The binder covered one face of a DUF7668 domain-containing protein from Bacillota: the exposed side of a helix rich in glutamates, the loops beside it, and a short strand near the C terminus. The starting design, a 64-residue minibinder, lay against this surface mainly through its first and third helices.

Target sequence: MTEQHREQAIETVKNILHVLHEKRYEDLPSCVDEMEFDDTETIRECIQGTLEMNDFDAFDEYGVPCSFQPQYEYHHEVRFYEYSDASGFAVDYELTSGGELTYLCLQLIFLYRDGGLKRIFHTIDPQ

Starting binder sequence: GLTYEERREAYRLFKRYFLRARKNPDAREEILEEFIEELGEYPFPDSAKSKIIEVFVRFVAALQ

Every structure here, and every gain, loss or tie in binding, was computed rather than measured. Each mutant was built on the best binder so far, called the parent sequence, and compared with it.

The first mutant combined R12D, R22M and R58P. Binder R12 had rested on target P126, R22 had a hydrogen bond to target T42 and a salt bridge to E45, and R58 had paired with target E52. According to the prediction, the substitutions made the binder much worse at holding the target. No reliable bound arrangement emerged. Losing three arginines beside an acidic surface and putting proline into a helix were both plausible causes, but could not be separated.

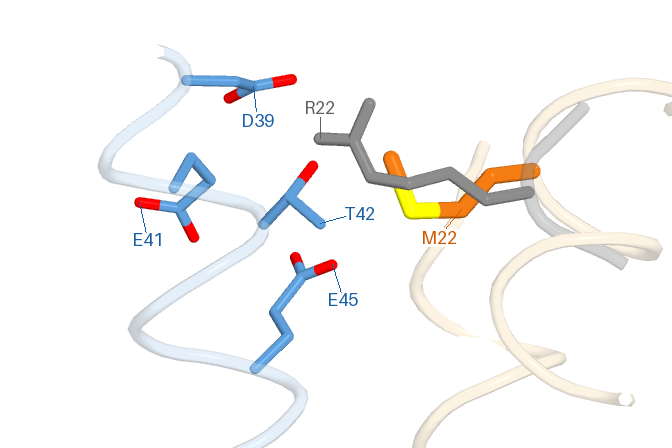
R22M near target D39, E41, T42 and E45, with the old side chain gray, the new one orange and target residues blue. Each close-up shows one of several predicted models, with close polar atoms joined by dashes; the description keeps to bonds found in a majority of the models.

F59H changed a phenylalanine in the binder's third helix that had lain against target E45, Q48, G49 and E52. With it, the binder was expected to bind far more avidly. The histidine still packed along the target helix and added hydrogen bonds to E52 and to the side chain and backbone of E45. Binder A62 and L63 also reached E45, while R22 lost its salt bridge there. A ring able to donate hydrogen bonds probably suited these glutamates better than a nonpolar one. This mutant became the parent sequence.

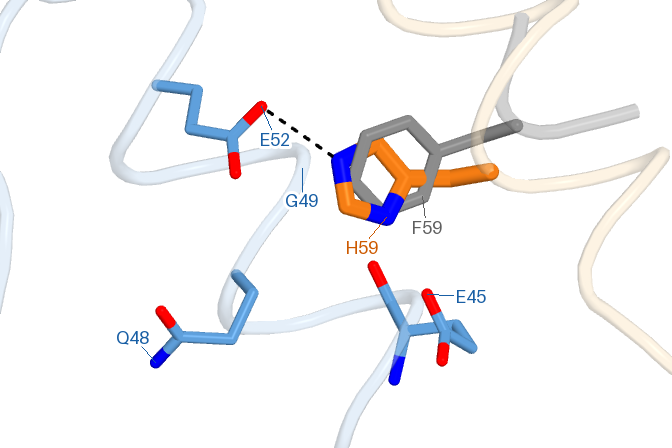
F59H with target E45, Q48, G49 and E52.

L2I, F14I and K51E were made together. Binder L2 had only grazed target N54, F14 had covered G49 and M53, and K51 had touched M53, the backbone of E52 and, through a salt bridge, D55. Predicted binding came out far weaker than for the parent sequence, and the binder could not be placed with confidence. Isoleucine may have fitted poorly over G49, or the new glutamate may have been repelled by target D55.

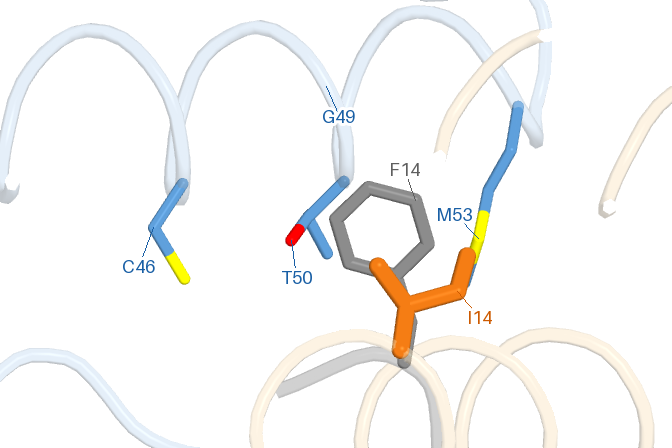
F14I, laid onto the parent's pose, with target C46, G49, T50 and M53.

Y11L and F18Y altered two rings on the first helix. Binder Y11 had packed against target T50, Y103, L104 and P126, and F18 against E45 and C46. Modelled binding deteriorated sharply. The leucine reached only C46 and P126, the new tyrosine only E45, and binder A62 and L63 came away from E45. Leucine was probably too short to fill the space left by Y11, although F18Y may have contributed.

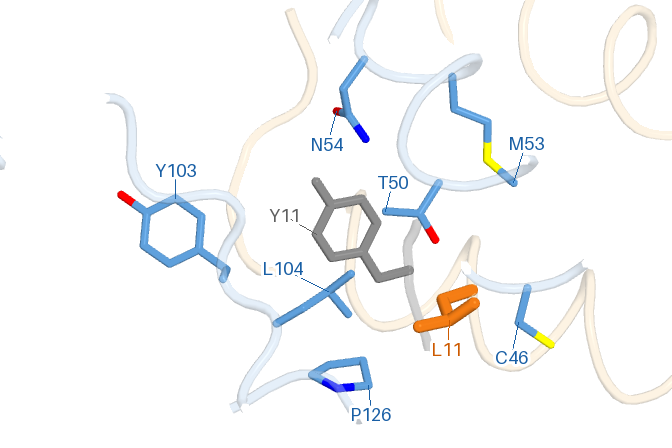
Y11L with target C46, T50, Y103, L104 and P126 among the surrounding residues.

P43D replaced a binder loop proline that had no lasting contact with the target. It appeared inconsequential for predicted binding. The aspartate made no lasting contact either, as suited a position away from the interface, and it was not kept.

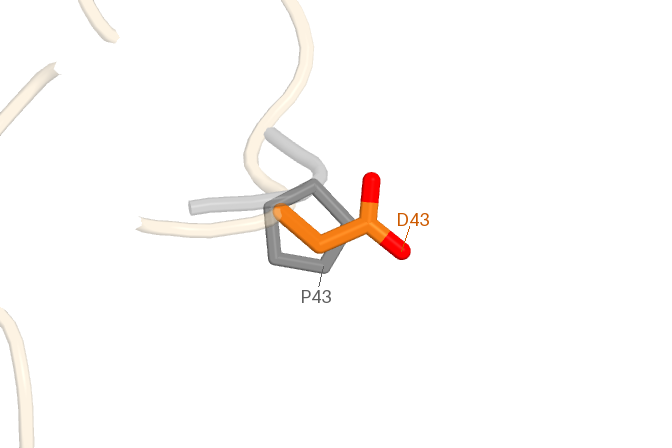
P43D, with no target residue close enough to be drawn.

F14L was paired with A62L. Binder F14 had sat over target G49 and M53, and A62 against E45. The prediction made this binder much worse at holding the target, and gave no dependable complex. Glycine leaves a flat patch on a helix, which a ring might cover better than a branched leucine. Crowding at position 62 was another possibility.

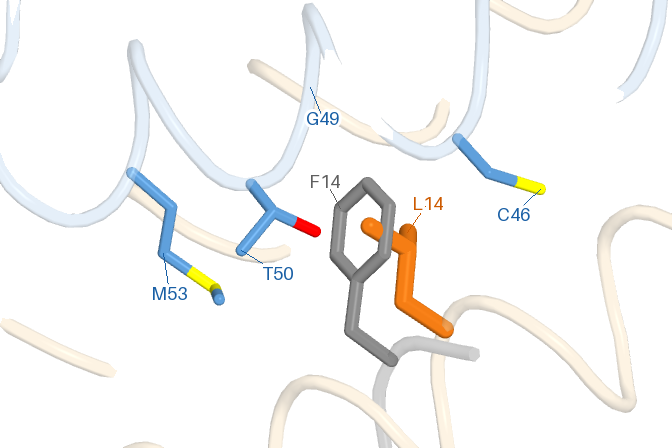
F14L with target C46, G49, T50 and M53.

F14L was then combined with R22H. Besides the F14 contacts with target G49 and M53, this touched binder R22, which in this parent paired with target D39 and leaned on T42. The binder was expected to bind much less avidly, and its position was again unresolved. The recurring change at F14 made it a suspect, but a short, mostly neutral histidine could also have lost the link to D39.

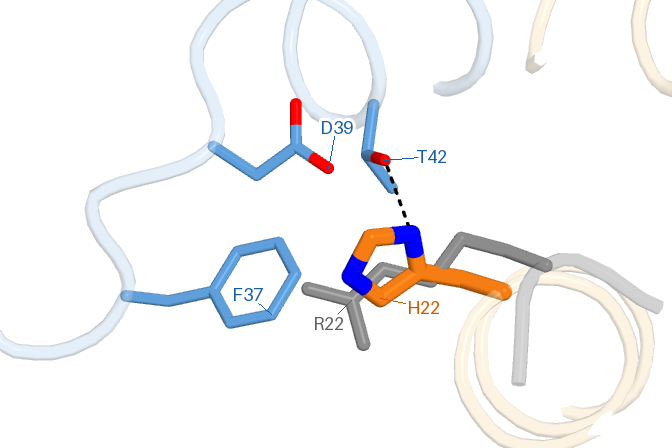
R22H with target F37, D39 and T42.

F18K put a lysine where the binder's ring had packed on target E45 and C46. Computed binding came out far weaker than for the parent sequence, with no trustworthy pose to inspect. The nearby glutamates might have welcomed a positive charge, so the result suggested that a broad packing surface mattered more here.

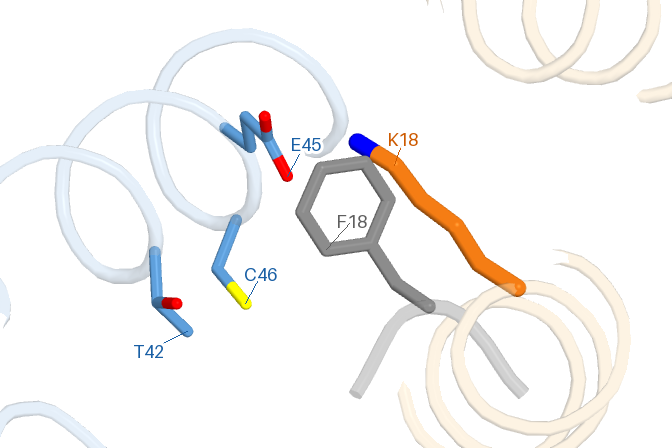
F18K with target T42, E45 and C46.

A10F enlarged a binder alanine that had just brushed target M53. Binding in the model deteriorated greatly. The new ring reached target G49, T50 and M53, but binder F14 lost G49, Y11 shifted from T50 to C46, and R8 lost its hydrogen bond to the backbone of target Q127. The ring seemed to compete for space its neighbors already used, so its added contacts came at their expense.

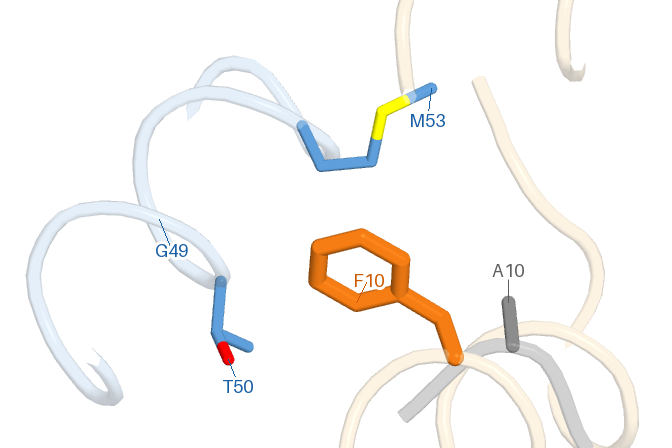
A10F with target G49, T50 and M53.

R8K, R12W and F18W came next. Binder R8 had hydrogen-bonded to the backbone of target Q127, R12 had rested on P126, and F18 on E45 and C46. Together they appeared beneficial to predicted binding. K8 kept the hydrogen bond and packed on target Y103 and P126, W12 covered D125 and P126, and W18 spread across E41, T42 and E45. Binder R22 gained a salt bridge to target E41, while A62 left E45. The larger rings plausibly buried more surface, though no substitution could be credited alone. All three entered the parent sequence.

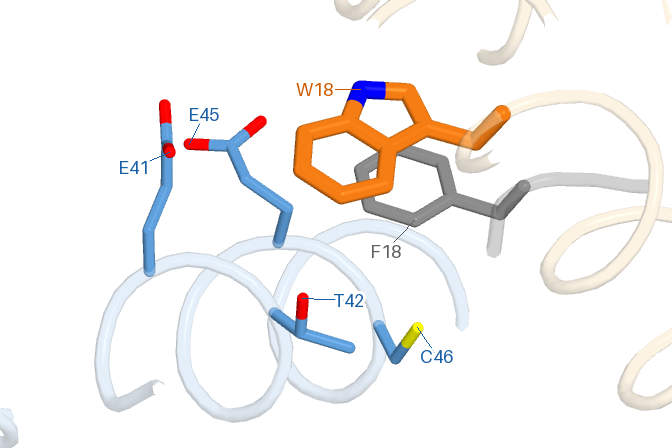
F18W with target E41, T42, E45 and C46.

R7Q was combined with H59Y. Binder R7 had packed on target N54 and Y103, hydrogen-bonded to N54 and the L101 backbone, and formed a salt bridge with E100. H59 had hydrogen-bonded to target E45 and E52 and touched Q48. According to the prediction, the binder was no better or worse at holding the target. Q7 kept only the packing, while Y59 lay along E45, Q48 and G49 and hydrogen-bonded to E52. Tyrosine, another polar ring, apparently could stand in for histidine. The parent sequence was retained.

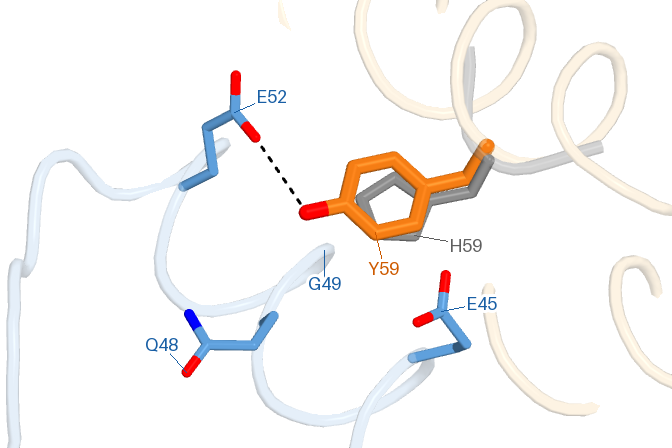
H59Y with target E45, Q48, G49 and E52.

R7K and H59T changed the same two binder residues, the arginine that had reached target N54, E100, L101 and Y103 and the histidine between E45 and E52. This binder was expected to bind far less avidly. K7 packed on N54 and Y103 much as glutamine had, but T59 scarcely reached E45, and binder F14 slipped off target G49. The short threonine was the likelier cause, although it was not tested alone.

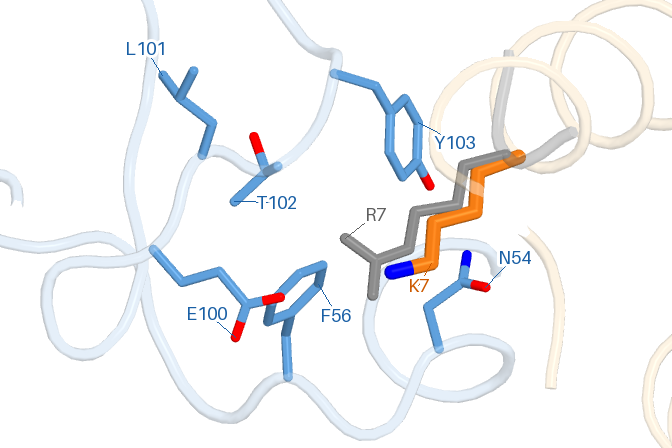
R7K with target N54, F56, E100, L101, T102 and Y103.

R7Q was also made by itself, replacing the arginine that had bonded to target N54, E100 and L101. Predicted binding came out about equal to that of the parent sequence. The glutamine touched only target Y103. The arginine's polar network therefore seemed dispensable, perhaps because water competes well for such bonds at the edge of an interface. R7 stayed.

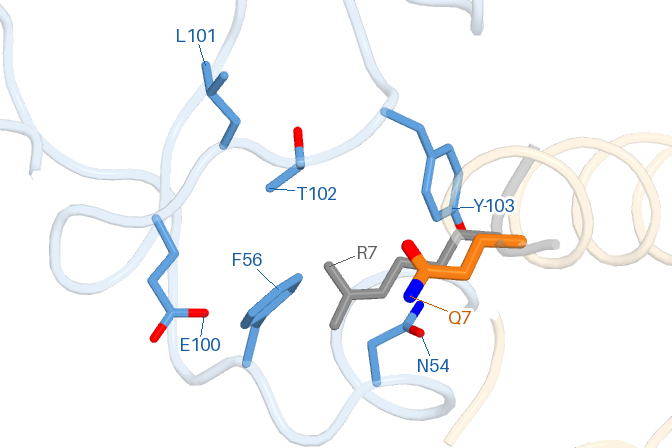
R7Q with target N54, F56, E100, L101, T102 and Y103.

K15L replaced a binder lysine that had packed on target C46 and formed a salt bridge with D125. Modelled binding deteriorated severely. Leucine kept the C46 contact but not the salt bridge. Binder Y11 also lost its hydrogen bonds to target D125 and the I124 backbone, and V55 lost G49. A positive charge here probably helped seat the first helix among the target's acidic groups.

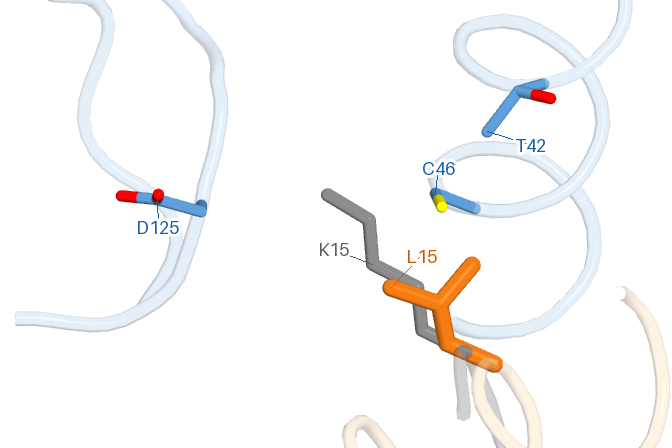
K15L with target T42, C46 and D125.

Y4S and R7E altered the binder's N-terminal end, where Y4 had rested on target Y103 and R7 had paired with E100 while touching N54, L101 and Y103. The pair appeared highly detrimental to predicted binding, and no convincing complex formed. Since neutral glutamine had been tolerated at position 7, repulsion between the new glutamate and target E100 was a reasonable explanation, though Y4S could not be excluded.

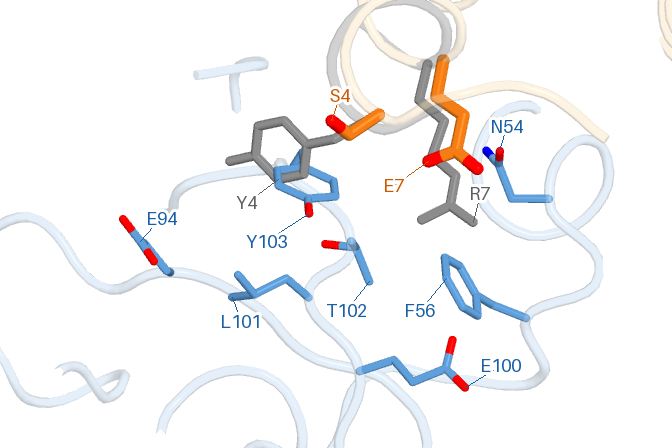
R7E and Y4S with nearby target residues including N54, E100, L101 and Y103.

Y4G and I52V each shortened a binder side chain. Y4 had packed on target Y103, and I52 on M53. The prediction made this binder better at holding the target. G4 hardly touched Y103, while V52 stayed on M53. Binder F14 gained target C46 and K51 gained M53, but K8 lost its bond to Q127. The helices may have settled a little differently, though the contacts did not clearly explain the gain or show which substitution produced it. Both were carried into the parent sequence.

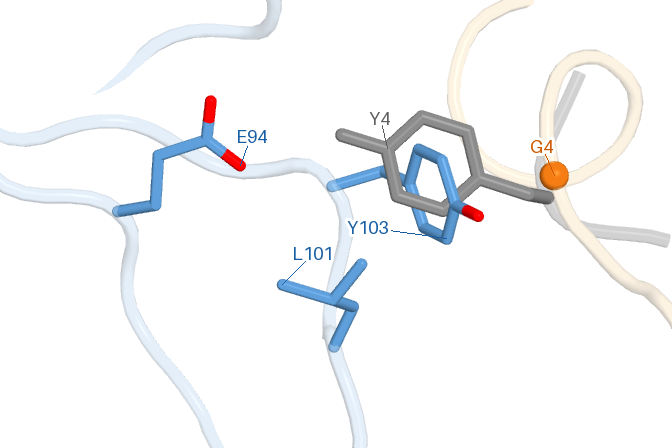
Y4G with target E94, L101 and Y103.

R58D reversed the charge of a binder residue that had formed a salt bridge with target E52. The binder was expected to bind just as before. The aspartate had no steady partner on the target, so this salt bridge evidently added little. In hindsight, losing it was unlikely to explain the first mutant's result. The substitution was not adopted.

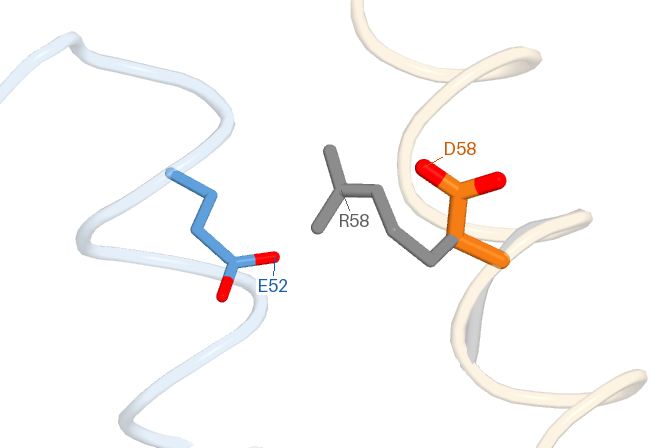
R58D with target E52.

W12R, F14I and R58F were introduced together. Binder W12 had covered target D125 and P126, F14 had packed on C46, G49 and M53, and R58 had paired with E52. Computed binding came out far weaker than for the parent sequence, and the pose was uncertain. Earlier parents had carried R12, and position 58 had tolerated aspartate, so suspicion again fell on the loss of F14, without isolating it.

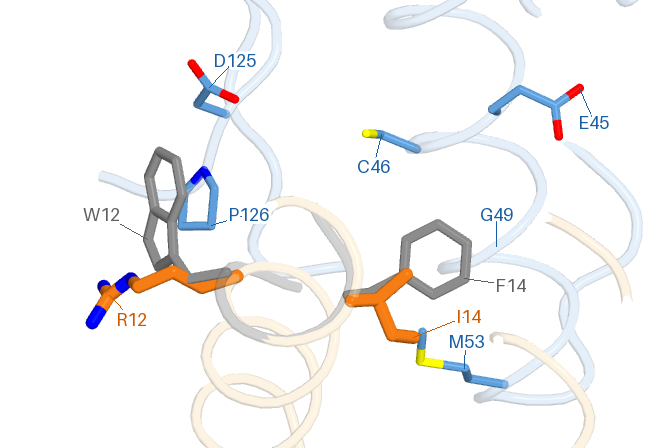
F14I and W12R, laid onto the parent's pose, with target E45, C46, G49, M53, D125 and P126.

E6Q, Y11F and A48S formed another mutant. Binder E6 and A48 had no persistent target contacts. Y11 had packed on target C46, L104, D125 and P126 and hydrogen-bonded to D125 and the I124 backbone. Predicted binding remained comparable. Q6 and S48 stayed clear of the target, and F11 kept the packing without the hydrogen bonds, suggesting that the ring mattered more than its hydroxyl. Binder K15 switched from target D125 to D38, so its charge may have counted for more than its particular partner. The parent sequence was unchanged.

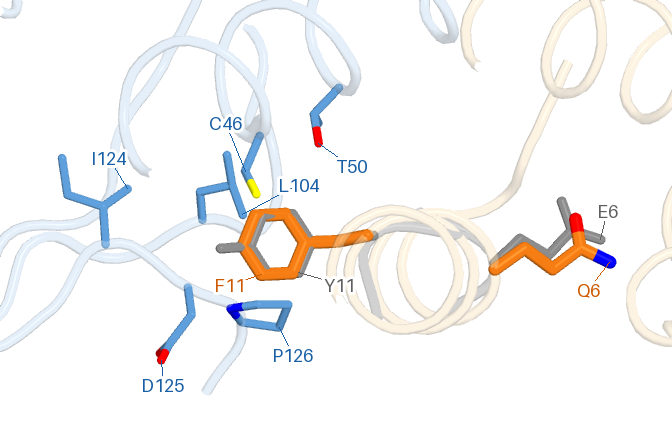
Y11F and E6Q with target C46, T50, L104, I124, D125 and P126.

The best design overall carried Y4G, R8K, R12W, F18W, I52V and F59H. It was predicted to bind far better than the start, with a confidently modelled interface.

Final binder sequence: GLTGEERKEAYWLFKRYWLRARKNPDAREEILEEFIEELGEYPFPDSAKSKVIEVFVRHVAALQ

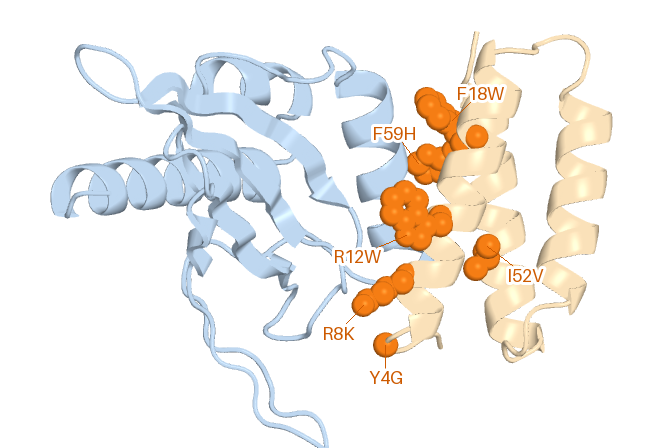
The final complex, with the target pale blue, the binder pale orange and the side chains that differ from the start as orange spheres.

The predictions favored a row of aromatic side chains on the binder's first helix. Position 11 suited tyrosine or phenylalanine against target C46, L104 and P126. Position 14 appeared to need phenylalanine over G49 and M53, although it was never changed alone. Tryptophans at 12, over target D125 and P126, and at 18, over E41, T42 and E45, were favored as part of a group with K8. Among these rings, position 15 called for a positive charge within reach of the target's aspartates. On the third helix, the clearest single gain came from histidine at 59, between target E45 and E52, where tyrosine also seemed to serve. Valines at 52 and 55 covered target M53.

The predictions disfavored bulk at binder position 10, leucine at 15 and lysine at 18. Less directly, they argued against aliphatic replacements at 11 and 14, a short side chain at 59 and an acid at 7. The salt bridges of R7 and R58 could each be given up at little computed cost, so this acidic target seemed to reward well-fitted rings and a few well-placed polar groups more than the pairing of every charge.